Nanobody variants against the Alr4706 protein

The target is the bacterial Alr4706 protein, possibly a single domain of it: MLHIKQLFAISIKFWRKKMDSLIGQIVLFAGNFAPHGWALCNGQLLSIQEYTAVYSILGTTFGGDGVQTFALPNLPIVPDTDGKGESRYIICLYGIYPSRW

The starting nanobody, numbered sequentially rather than by an antibody scheme: QVQLVESGGGVVQPGRSLRLSCAASGSISSALLLGWYRQAPGKQRELVASINPVRGRRNYADSVKGRFTISRDNSKNTMYLQMNSLKPEDTAVYYCYAFYYYYDDGSRNDSADYWGQGTQVTVSS

Structure prediction before any mutation:
């Protein structure tokens, strides 16, 4: 029984990990807002203390002082082919931590 | 739970050196950020030095750049702050800091920050 429960718990964690987004992942999103757990890539400064996991990945690559703040990427709005709408880049702030191992 | 304990603080004359140590009760090799903060009387707590192991970078506040060096020894679960050429404005309580990130079972913001209780550094004639 414990063996089966452990295997099931391991499978759920693995499956859930596979479905979640990676911290620092950037995608093109058709909404004019960032979903919960994401931010628009507008070059804004974020607090290192509030977003330490994101900071560990990005560092000051896109700006910030590296003591209190760091910056997100500043990426363009992408119009559609017909010019009737647009998409925006968003970056994942909460999710699976990408390992370099 | 990780407990952090600072040591090495004290009273020294300007121009002298001190080395602070921060012993951790758990592994620091998996921390995503290691650092030292300080708080002088009447001022806000400020980050003085940090190690970003993922980026392989160390960062320092401008006020200590060139004088302070942060380091660690993962085998001893200890981080250090070497403080050279100390000035009266370095007088503060110094806190070690460690940040860990944990994301399994569906929680989207499982993180843990740990703070030491602080060690006093006083630089005066």
């Amino acid at each position: 029984m414990l063996h089966i429960k452990q295997l099931f718990a391991i499978s759920i964690k693995f499956w859930r990990k596979k479905m979640d987004s990676l911290i620092g992942q950037i995608v093109l999103f058709a909404g004019n807002f960032a979903p919960h757990g994401w931010a628009l890539c507008n070059g804004q400064l974020l607090s290192i203390q509030e977003y330490t996991a994101v900071y560990s990945i990005l560092g000051t690559t896109f700006g910030g002082d590296g003591v209190q703040t760091f910056a997100l990427p500043n990426l363009p709005i992408v119009p559609d082919t017909d010019g009737k709408g647009e998409s925006r880049y968003i970056i994942c702030l909460y999710g699976i931590y990408p390992s370099r191992w | 739970q990780v407990q952090l304990v600072e040591s090495g603080g004290g009273v020294v004359q300007p121009g002298r050196s001190l080395r602070l140590s921060c012993a951790a009760s758990g592994s620091i090799s998996s921390a995503l950020l290691l650092g030292w903060y300080r708080q002088a009387p009447g001022k806000q707590r400020e980050l003085v030095a940090s190690i970003n192991p993922v980026r392989g970078r160390r960062n320092y506040a401008d006020s200590v750049k060139g004088r302070f060096t942060i380091s660690r020894d993962n085998s001893k679960n200890t981080m250090y702050l070497q403080m050279n050429s100390l000035k009266p404005e370095d007088t503060a309580v110094y806190y070690c800091y460690a940040f860990y990130y944990y994301y399994d079972d569906g929680s989207r913001n499982d993180s843990a920050d740990y703070w030491g209780q602080g060690t006093q550094v006083t630089v005066s004639s």

All structures and binding effects here are computed estimates that only experiments could confirm.

1. What is your call on Gly106→Tyr in CDR3: keep, cut, or indifferent? Prediction: indifferent; modelled binding is about flat, so the starting design remains the running best. The glycine only grazes target Arg16, while the tyrosine rests against target Ala9 and Lys13. Meanwhile, binder Asn52 loses its hydrogen bond to the backbone of target Ser56, which may offset the new packing.

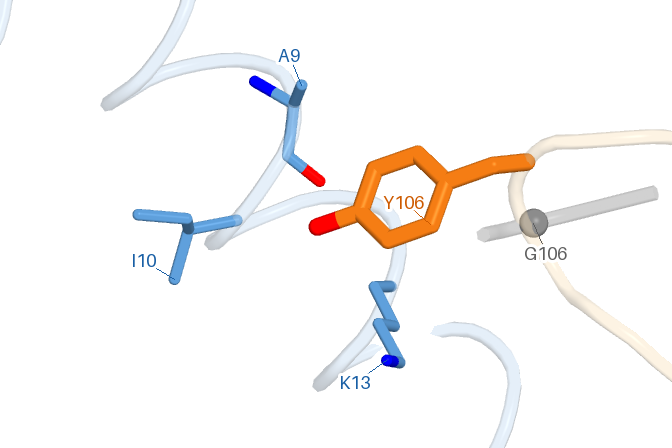
Gly106→Tyr near target Ala9, Ile10 and Lys13, with the old residue gray, the new one orange and target residues blue. These views use one predicted model apiece and draw its polar contacts as dashes; the text counts only contacts that most of the models share.

2. Is predicted binding diminished in the variant with Tyr101→Lys and Asp104→Gln, both in CDR3? Prediction: yes, greatly, and no reliable pose emerges. Binder Tyr101 lies against target Ile23, Ala53 and Tyr97 and hydrogen-bonds to the backbone of target Gly95, whereas binder Asp104 has no lasting contact. In this design, a flexible, charged lysine probably suits that largely nonpolar patch poorly, though the swaps are not tested separately.

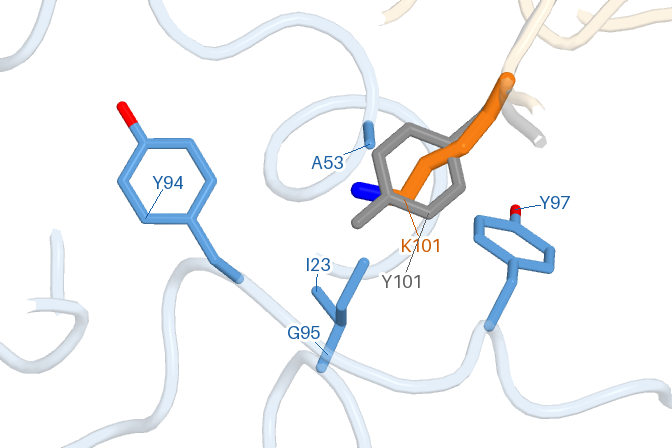
Tyr101→Lys, placed on the earlier pose near target Ile23, Ala53, Gly95 and Tyr97.

3. Should the variant with Asp110→Ile and Ser111→Ala in CDR3 be considered a downgrade from the running best? Prediction: no, an upgrade, and both swaps carry forward. Neither position touches the target consistently, before or after. The pose shifts, however, and binder Tyr37 in the framework gains a hydrogen bond to target Gln49. The less polar side chains may act indirectly, by changing how the loop settles.

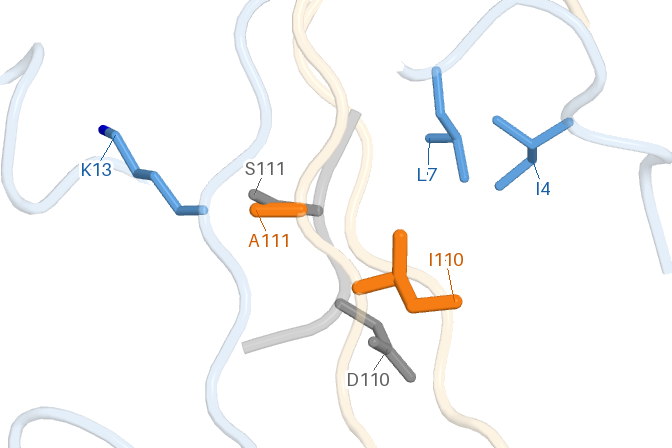
Asp110→Ile and Ser111→Ala, with target Ile4, Leu7 and Lys13.

4. Is the variant with Leu32→Trp in CDR1, plus Phe99→Tyr and Ser107→Lys in CDR3, an expected stronger binder than the running best? Prediction: no, far weaker, with no dependable pose. Binder Leu32 contacts target Ala53 and Tyr97, binder Phe99 contacts target Thr52 and Ala53, and binder Ser107 has no regular partner. Enlarging both side chains around target Ala53 could crowd the helix there, but no single swap can be blamed.

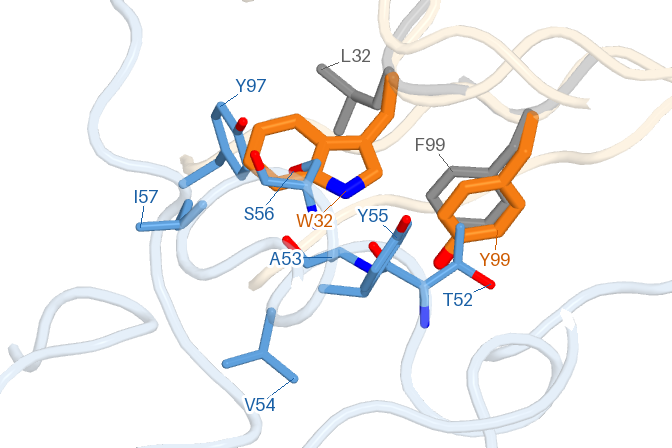
Leu32→Trp and Phe99→Tyr, placed on the earlier pose near target Thr52, Ala53 and Tyr97.

5. How should the variant with Phe99→Val, Tyr101→Phe and Asp113→Asn, all in CDR3, rank against the running best? Prediction: below it. The short valine keeps target Thr52 but no longer reaches Ala53. Binder Phe101 preserves the tyrosine's packing, yet has no hydroxyl to bond with the backbone of target Gly95. Binder position 113 loses its faint contact with target Gln49, and the bond from binder Tyr37 to that glutamine also goes. Any of these losses could contribute.

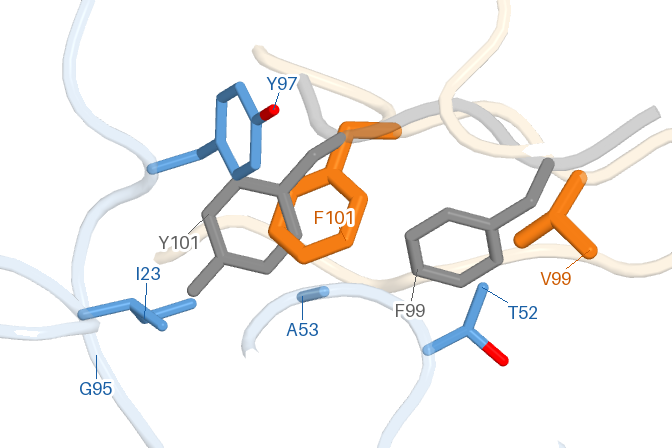
Tyr101→Phe and Phe99→Val beside target Ile23, Thr52, Ala53, Gly95 and Tyr97.

6. Keep, cut, or indifferent: what do you say to Val54→Pro with Arg57→Asn in CDR2? Prediction: indifferent; computed binding hardly moves, and the running best stands. Proline, also compact and nonpolar, sits against target Ser56 as valine does, and binder position 57 stays off the target. Binder Arg55 gains packing on target Ser56 while binder Tyr37 loses its bond to target Gln49, plausibly an even trade.

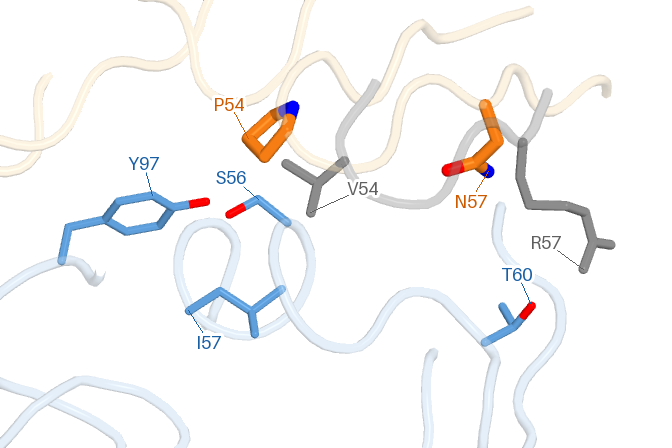
Val54→Pro and Arg57→Asn near target Ser56, Ile57, Thr60 and Tyr97.

7. Does Leu33→Phe in CDR1 diminish predicted binding? Prediction: no, it enhances it, and this variant becomes the running best. Leucine lies against target Thr52 and Tyr55. Phenylalanine keeps both and also reaches target Ile48. Because the swap is made alone, the gain belongs to it, most likely because the broad ring covers more of this nonpolar helical surface.

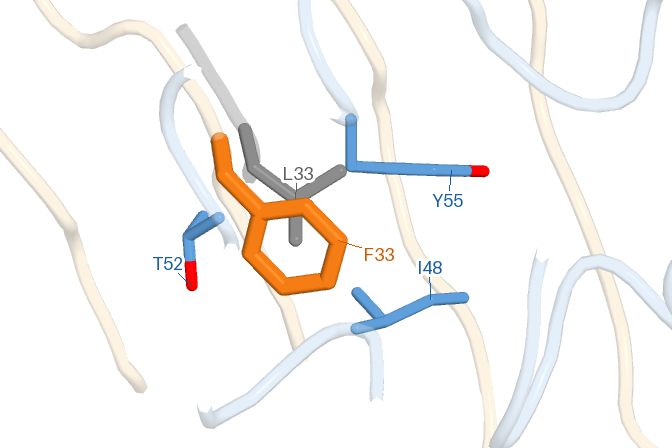
Leu33→Phe against target Ile48, Thr52 and Tyr55.

8. Would you consider Tyr101→Glu in CDR3 a downgrade from the running best? Prediction: yes, a severe one, leaving no credible pose. The swap removes the ring that meets target Ile23, Ala53 and Tyr97, along with the hydroxyl that bonds to the Gly95 backbone. With the loop seated this way, glutamate would presumably bury a charge with nothing to balance it.

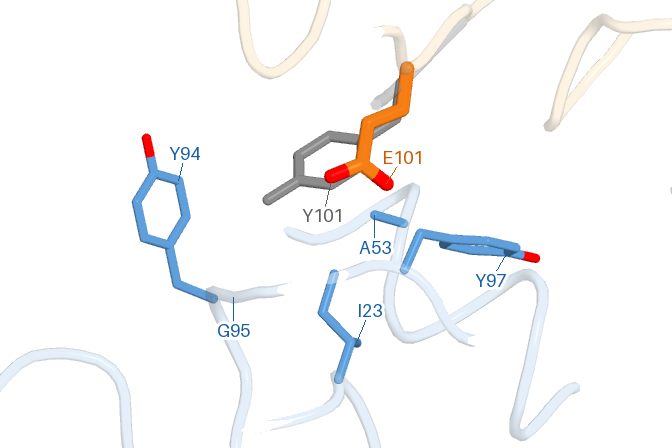
Tyr101→Glu, placed on the earlier pose near target Ile23, Ala53, Gly95 and Tyr97.

9. Is the CDR3 variant with Tyr103→Lys, Gly106→Tyr and Ser107→Gly expected to bind more strongly than the running best? Prediction: yes, and all three swaps are retained. Binder Tyr103 rests on target Gly95 and Ile96, whereas the lysine only brushes target Asp20 and Ile96. Binder Tyr106 now skims target Lys17, and position 107 remains out of contact. Lysine near aspartate might help electrostatically, but such light contacts do not explain the gain.

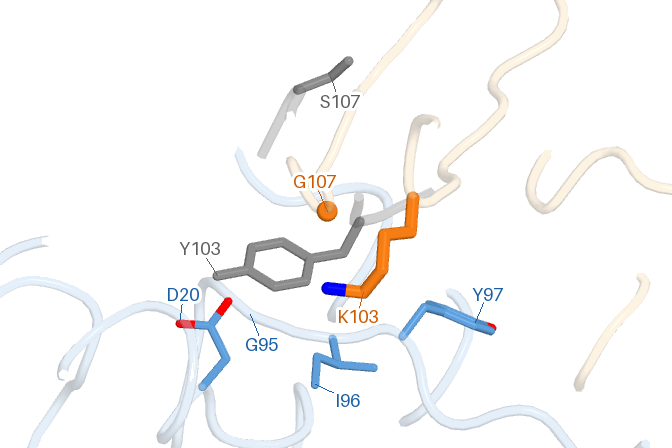
Tyr103→Lys and Ser107→Gly near target Asp20, Gly95, Ile96 and Tyr97.

10. Where does the variant with Phe33→Met in CDR1 and Phe99→Leu in CDR3 rank against the running best? Prediction: far below it. Methionine keeps target Thr52 and Tyr55 but gives up Ile48, while leucine preserves the contacts with target Thr52 and Ala53. The pose shifts, and binder Asn52 loses its packing on target Ser56 and its bonds to the Tyr55 and Ser56 backbone. Binder Tyr97 now meets target Thr52, and binder Arg108 forms a salt bridge with target Asp20, but these gains apparently cannot offset the looser hold on the helix.

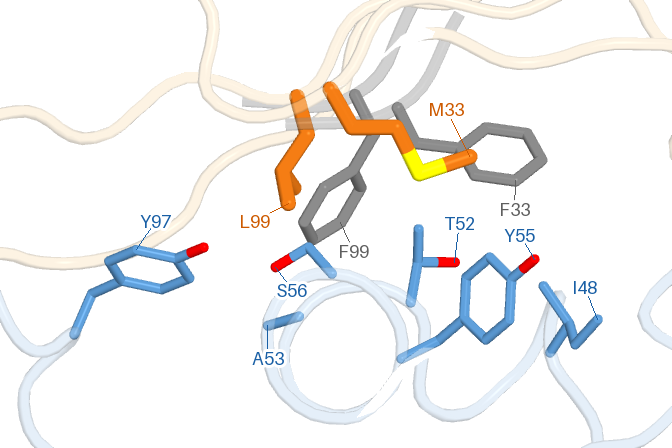
Phe33→Met and Phe99→Leu beside target Ile48, Thr52, Ala53, Tyr55 and Ser56.

11. Give me a call on Tyr101→Glu in the present running best: keep, cut, or indifferent? Prediction: cut; modelled binding worsens sharply, again without a trustworthy pose. Despite the swaps further along CDR3, binder Tyr101 still lies on target Ile23, Ala53 and Tyr97 and bonds to the Gly95 backbone. The same mismatch between a charge and a nonpolar patch probably applies.

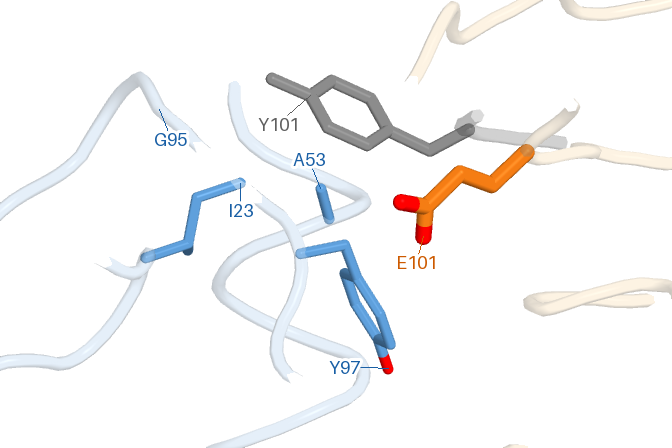
Tyr101→Glu, overlaid on the preceding pose with target Ile23, Ala53, Gly95 and Tyr97.

12. Is predicted binding diminished by Pro53→Ile with Arg57→Thr in CDR2? Prediction: no, it is enhanced, and both swaps join the running best. Neither position holds a contact before or after. Elsewhere, binder Leu32 gains packing on target Ala53 and Ser56, while binder Asn52 loses its bond to the Ser56 backbone. Removing a proline may let the loops reseat, though the swaps' separate roles are unknown.

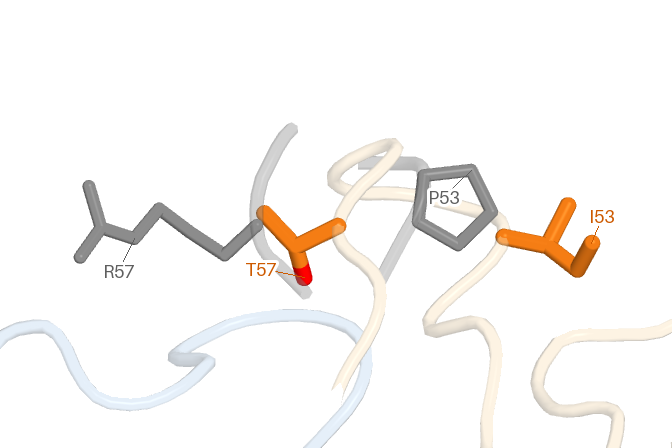
Pro53→Ile and Arg57→Thr, with no target residue near enough to draw.

13. Should we count the variant with Leu32→Met in CDR1, Ser50→Pro in CDR2 and Tyr101→Phe in CDR3 as a downgrade? Prediction: yes, a large one. Binder position 32 loses target Ala53 and Ser56, and position 101 loses target Ile23, Ala53 and the Gly95 bond, leaving each with only target Tyr97. Binder Asn59 and Asn109 lose hydrogen bonds to target Tyr55 and Tyr94, respectively. Binder position 50 goes from grazing target Gly66 to resting on Val67, and the framework gains contacts with target Gln49 and Gln68. These peripheral gains seem a poor exchange for the central losses.

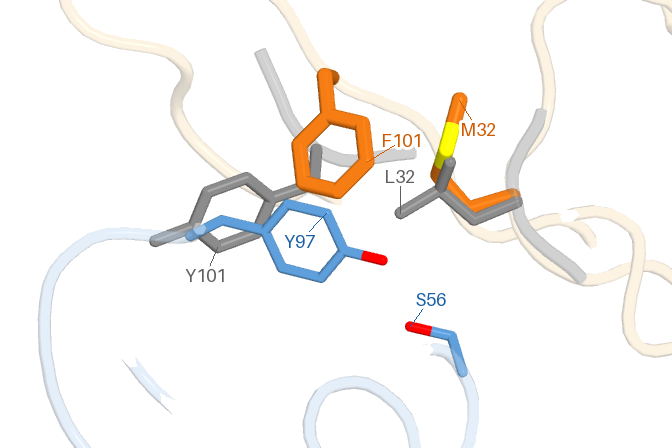
Tyr101→Phe and Leu32→Met near target Ser56 and Tyr97.

14. Is the CDR2 variant with Asn52→Tyr and Val54→Glu a stronger predicted binder than the running best? Prediction: no, much weaker. Binder Asn52 nestles against target Tyr55 and Ser56 and bonds to the Tyr55 backbone; tyrosine keeps Ser56 but bonds to target Tyr97 instead. Binder position 54 leaves target Ser56 and Arg100 for Ser99 and Trp101. The pose shifts, adding framework contacts but separating binder Phe33 from target Ile48 and binder Arg55 from target Leu58 and Thr61. The larger side chains plausibly push CDR2 out of place.

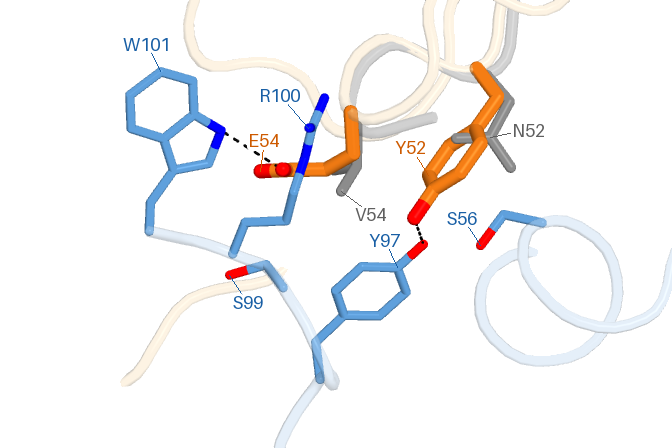
Asn52→Tyr and Val54→Glu near target Ser56, Tyr97, Ser99, Arg100 and Trp101.

15. How should Phe99→Leu in CDR3, on its own, rank against the running best? Prediction: above it, so leucine carries forward. Both side chains contact target Thr52 and Ala53. With leucine, binder Tyr97 packs against and hydrogen-bonds to target Thr52, and binder Tyr37 leans on target Gln49. Binder Leu32 leaves target Ala53 and Ser56, and binder Tyr101 leaves target Ile23. Leucine seems long enough to span its site yet small enough to let neighbours approach. This casts suspicion on Phe33→Met in variant 10, although the backgrounds differ.

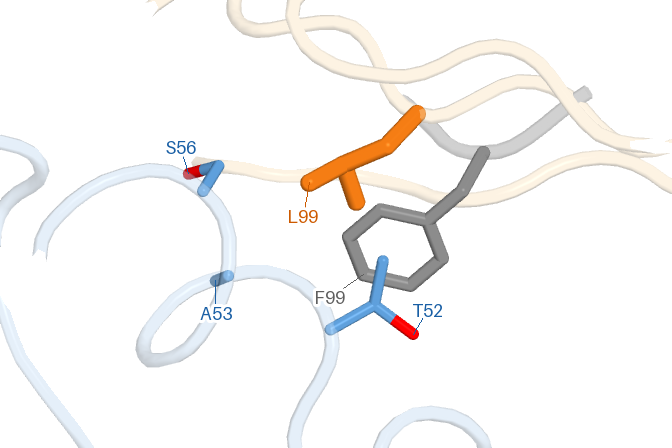
Phe99→Leu beside target Thr52, Ala53 and Ser56.

16. What is your call on Tyr100→Leu, Tyr101→Glu and Tyr102→Glu together in CDR3: keep, cut, or indifferent? Prediction: keep; computed binding improves, making this the running best. Binder positions 100 and 102 stay off the target. By now binder Tyr101 has left the target's Ile23 and Ala53 patch and lies on target Tyr97 and Ser99, bonding to the serine. Glutamate retains only the Tyr97 contact. Binder Ala111 replaces Asn109 in packing on target Tyr97, and binder Val54 gains packing on target Arg100. Position 101 may now be exposed enough to tolerate a charge, but no one swap earns the credit.

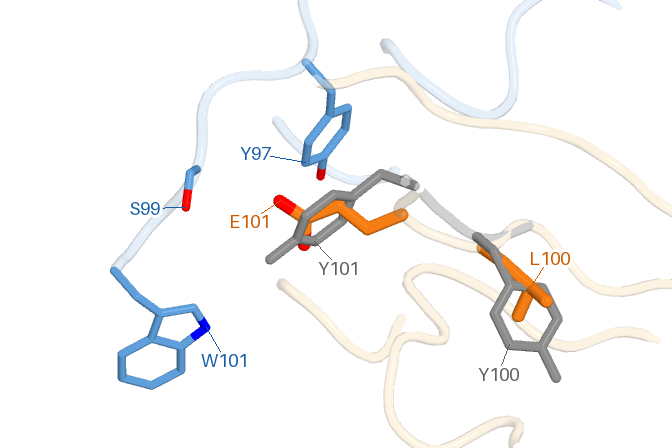
Tyr101→Glu and Tyr100→Leu near target Tyr97, Ser99 and Trp101.

17. Is predicted binding diminished in the variant with Phe33→Ile in CDR1 and Arg55→Pro in CDR2? Prediction: yes, greatly. Isoleucine keeps target Thr52 and Tyr55 and adds Ser56, but misses Ile48. Proline forfeits the arginine's packing on target Leu58 and its bonds to target Thr61 and the Ile57 backbone. Binder Leu47, Val54 and Tyr97 also lose interactions, while binder Glu101 gains a bond to target Ser99. Both swaps remove apparent anchors, so either could drive the drop.

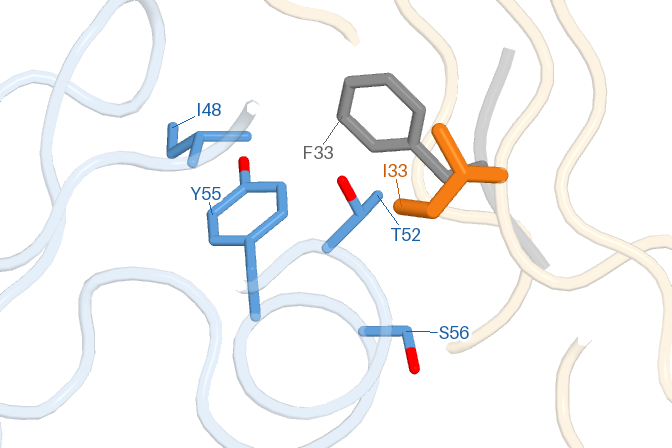
Phe33→Ile beside target Ile48, Thr52, Tyr55 and Ser56.

18. Is Asn52→Trp in CDR2 a downgrade from the running best? Prediction: yes, a downgrade. Tryptophan keeps target Tyr55 and Ser56, extends to Leu58 and Gly59, and moves the backbone hydrogen bond from Tyr55 to Ser56. Binder Tyr106 also gains target Ile12. But binder Val54 loses target Ser56, and binder Arg55 loses target Leu58 and its bond to the Ile57 backbone. The bulky ring appears to win contacts by displacing its neighbours.

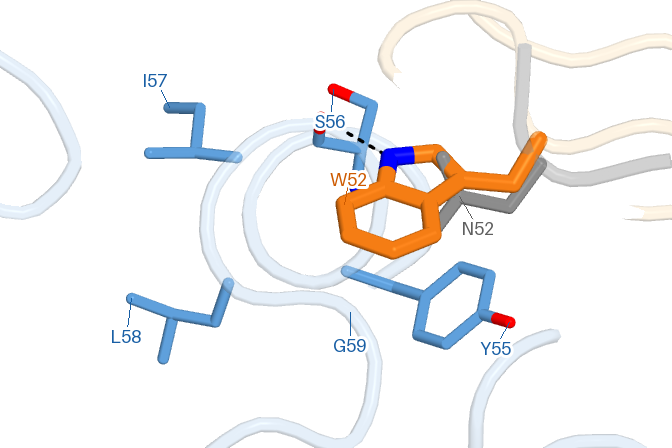
Asn52→Trp against target Tyr55, Ser56, Ile57, Leu58 and Gly59.

The best design overall is variant 16, predicted to bind far better than the start, with a confidently modelled interface: QVQLVESGGGVVQPGRSLRLSCAASGSISSALFLGWYRQAPGKQRELVASINIVRGTRNYADSVKGRFTISRDNSKNTMYLQMNSLKPEDTAVYYCYALLEEKDDYGRNIAADYWGQGTQVTVSS

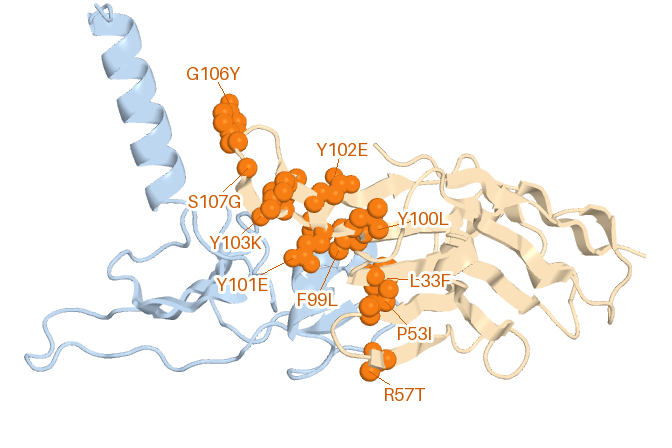
The whole final complex, with the target pale blue, the binder pale orange and side chains that differ from the start as orange spheres.

What does this target want from a binder? The predictions favor a close fit along its helical surface from Ile48 to Leu58. They favor an aromatic ring at binder position 33, reaching target Ile48, Thr52 and Tyr55, and a medium-sized nonpolar leucine at position 99, over target Thr52 and Ala53. Beside these, binder Tyr97 bonds to target Thr52, while framework Tyr37 and Trp115 rest on target Gln49.

In CDR2, they favor a small polar asparagine at 52, a compact nonpolar residue at 54, and a long hydrogen-bond donor, arginine, at 55 to reach target Ile57, Leu58 and Thr61. Binder Asn59 adds a bond to target Tyr55. Binder Leu32, Glu101, Asn109 and Ala111 gather around target Tyr97, and binder Arg108 pairs with target Asp20, though it sits near the like charge of target Arg16.

The predictions argue against bulky rings at binder position 52, and against combinations that lose the ring at 33 or the arginine at 55. They also disfavor a charge at 101 while it faces target Ile23 and Ala53, although glutamate is accepted once that position has moved and its neighbours have changed. Throughout, they favor judging a swap by its effect on the whole interface, including swaps that never touch the target.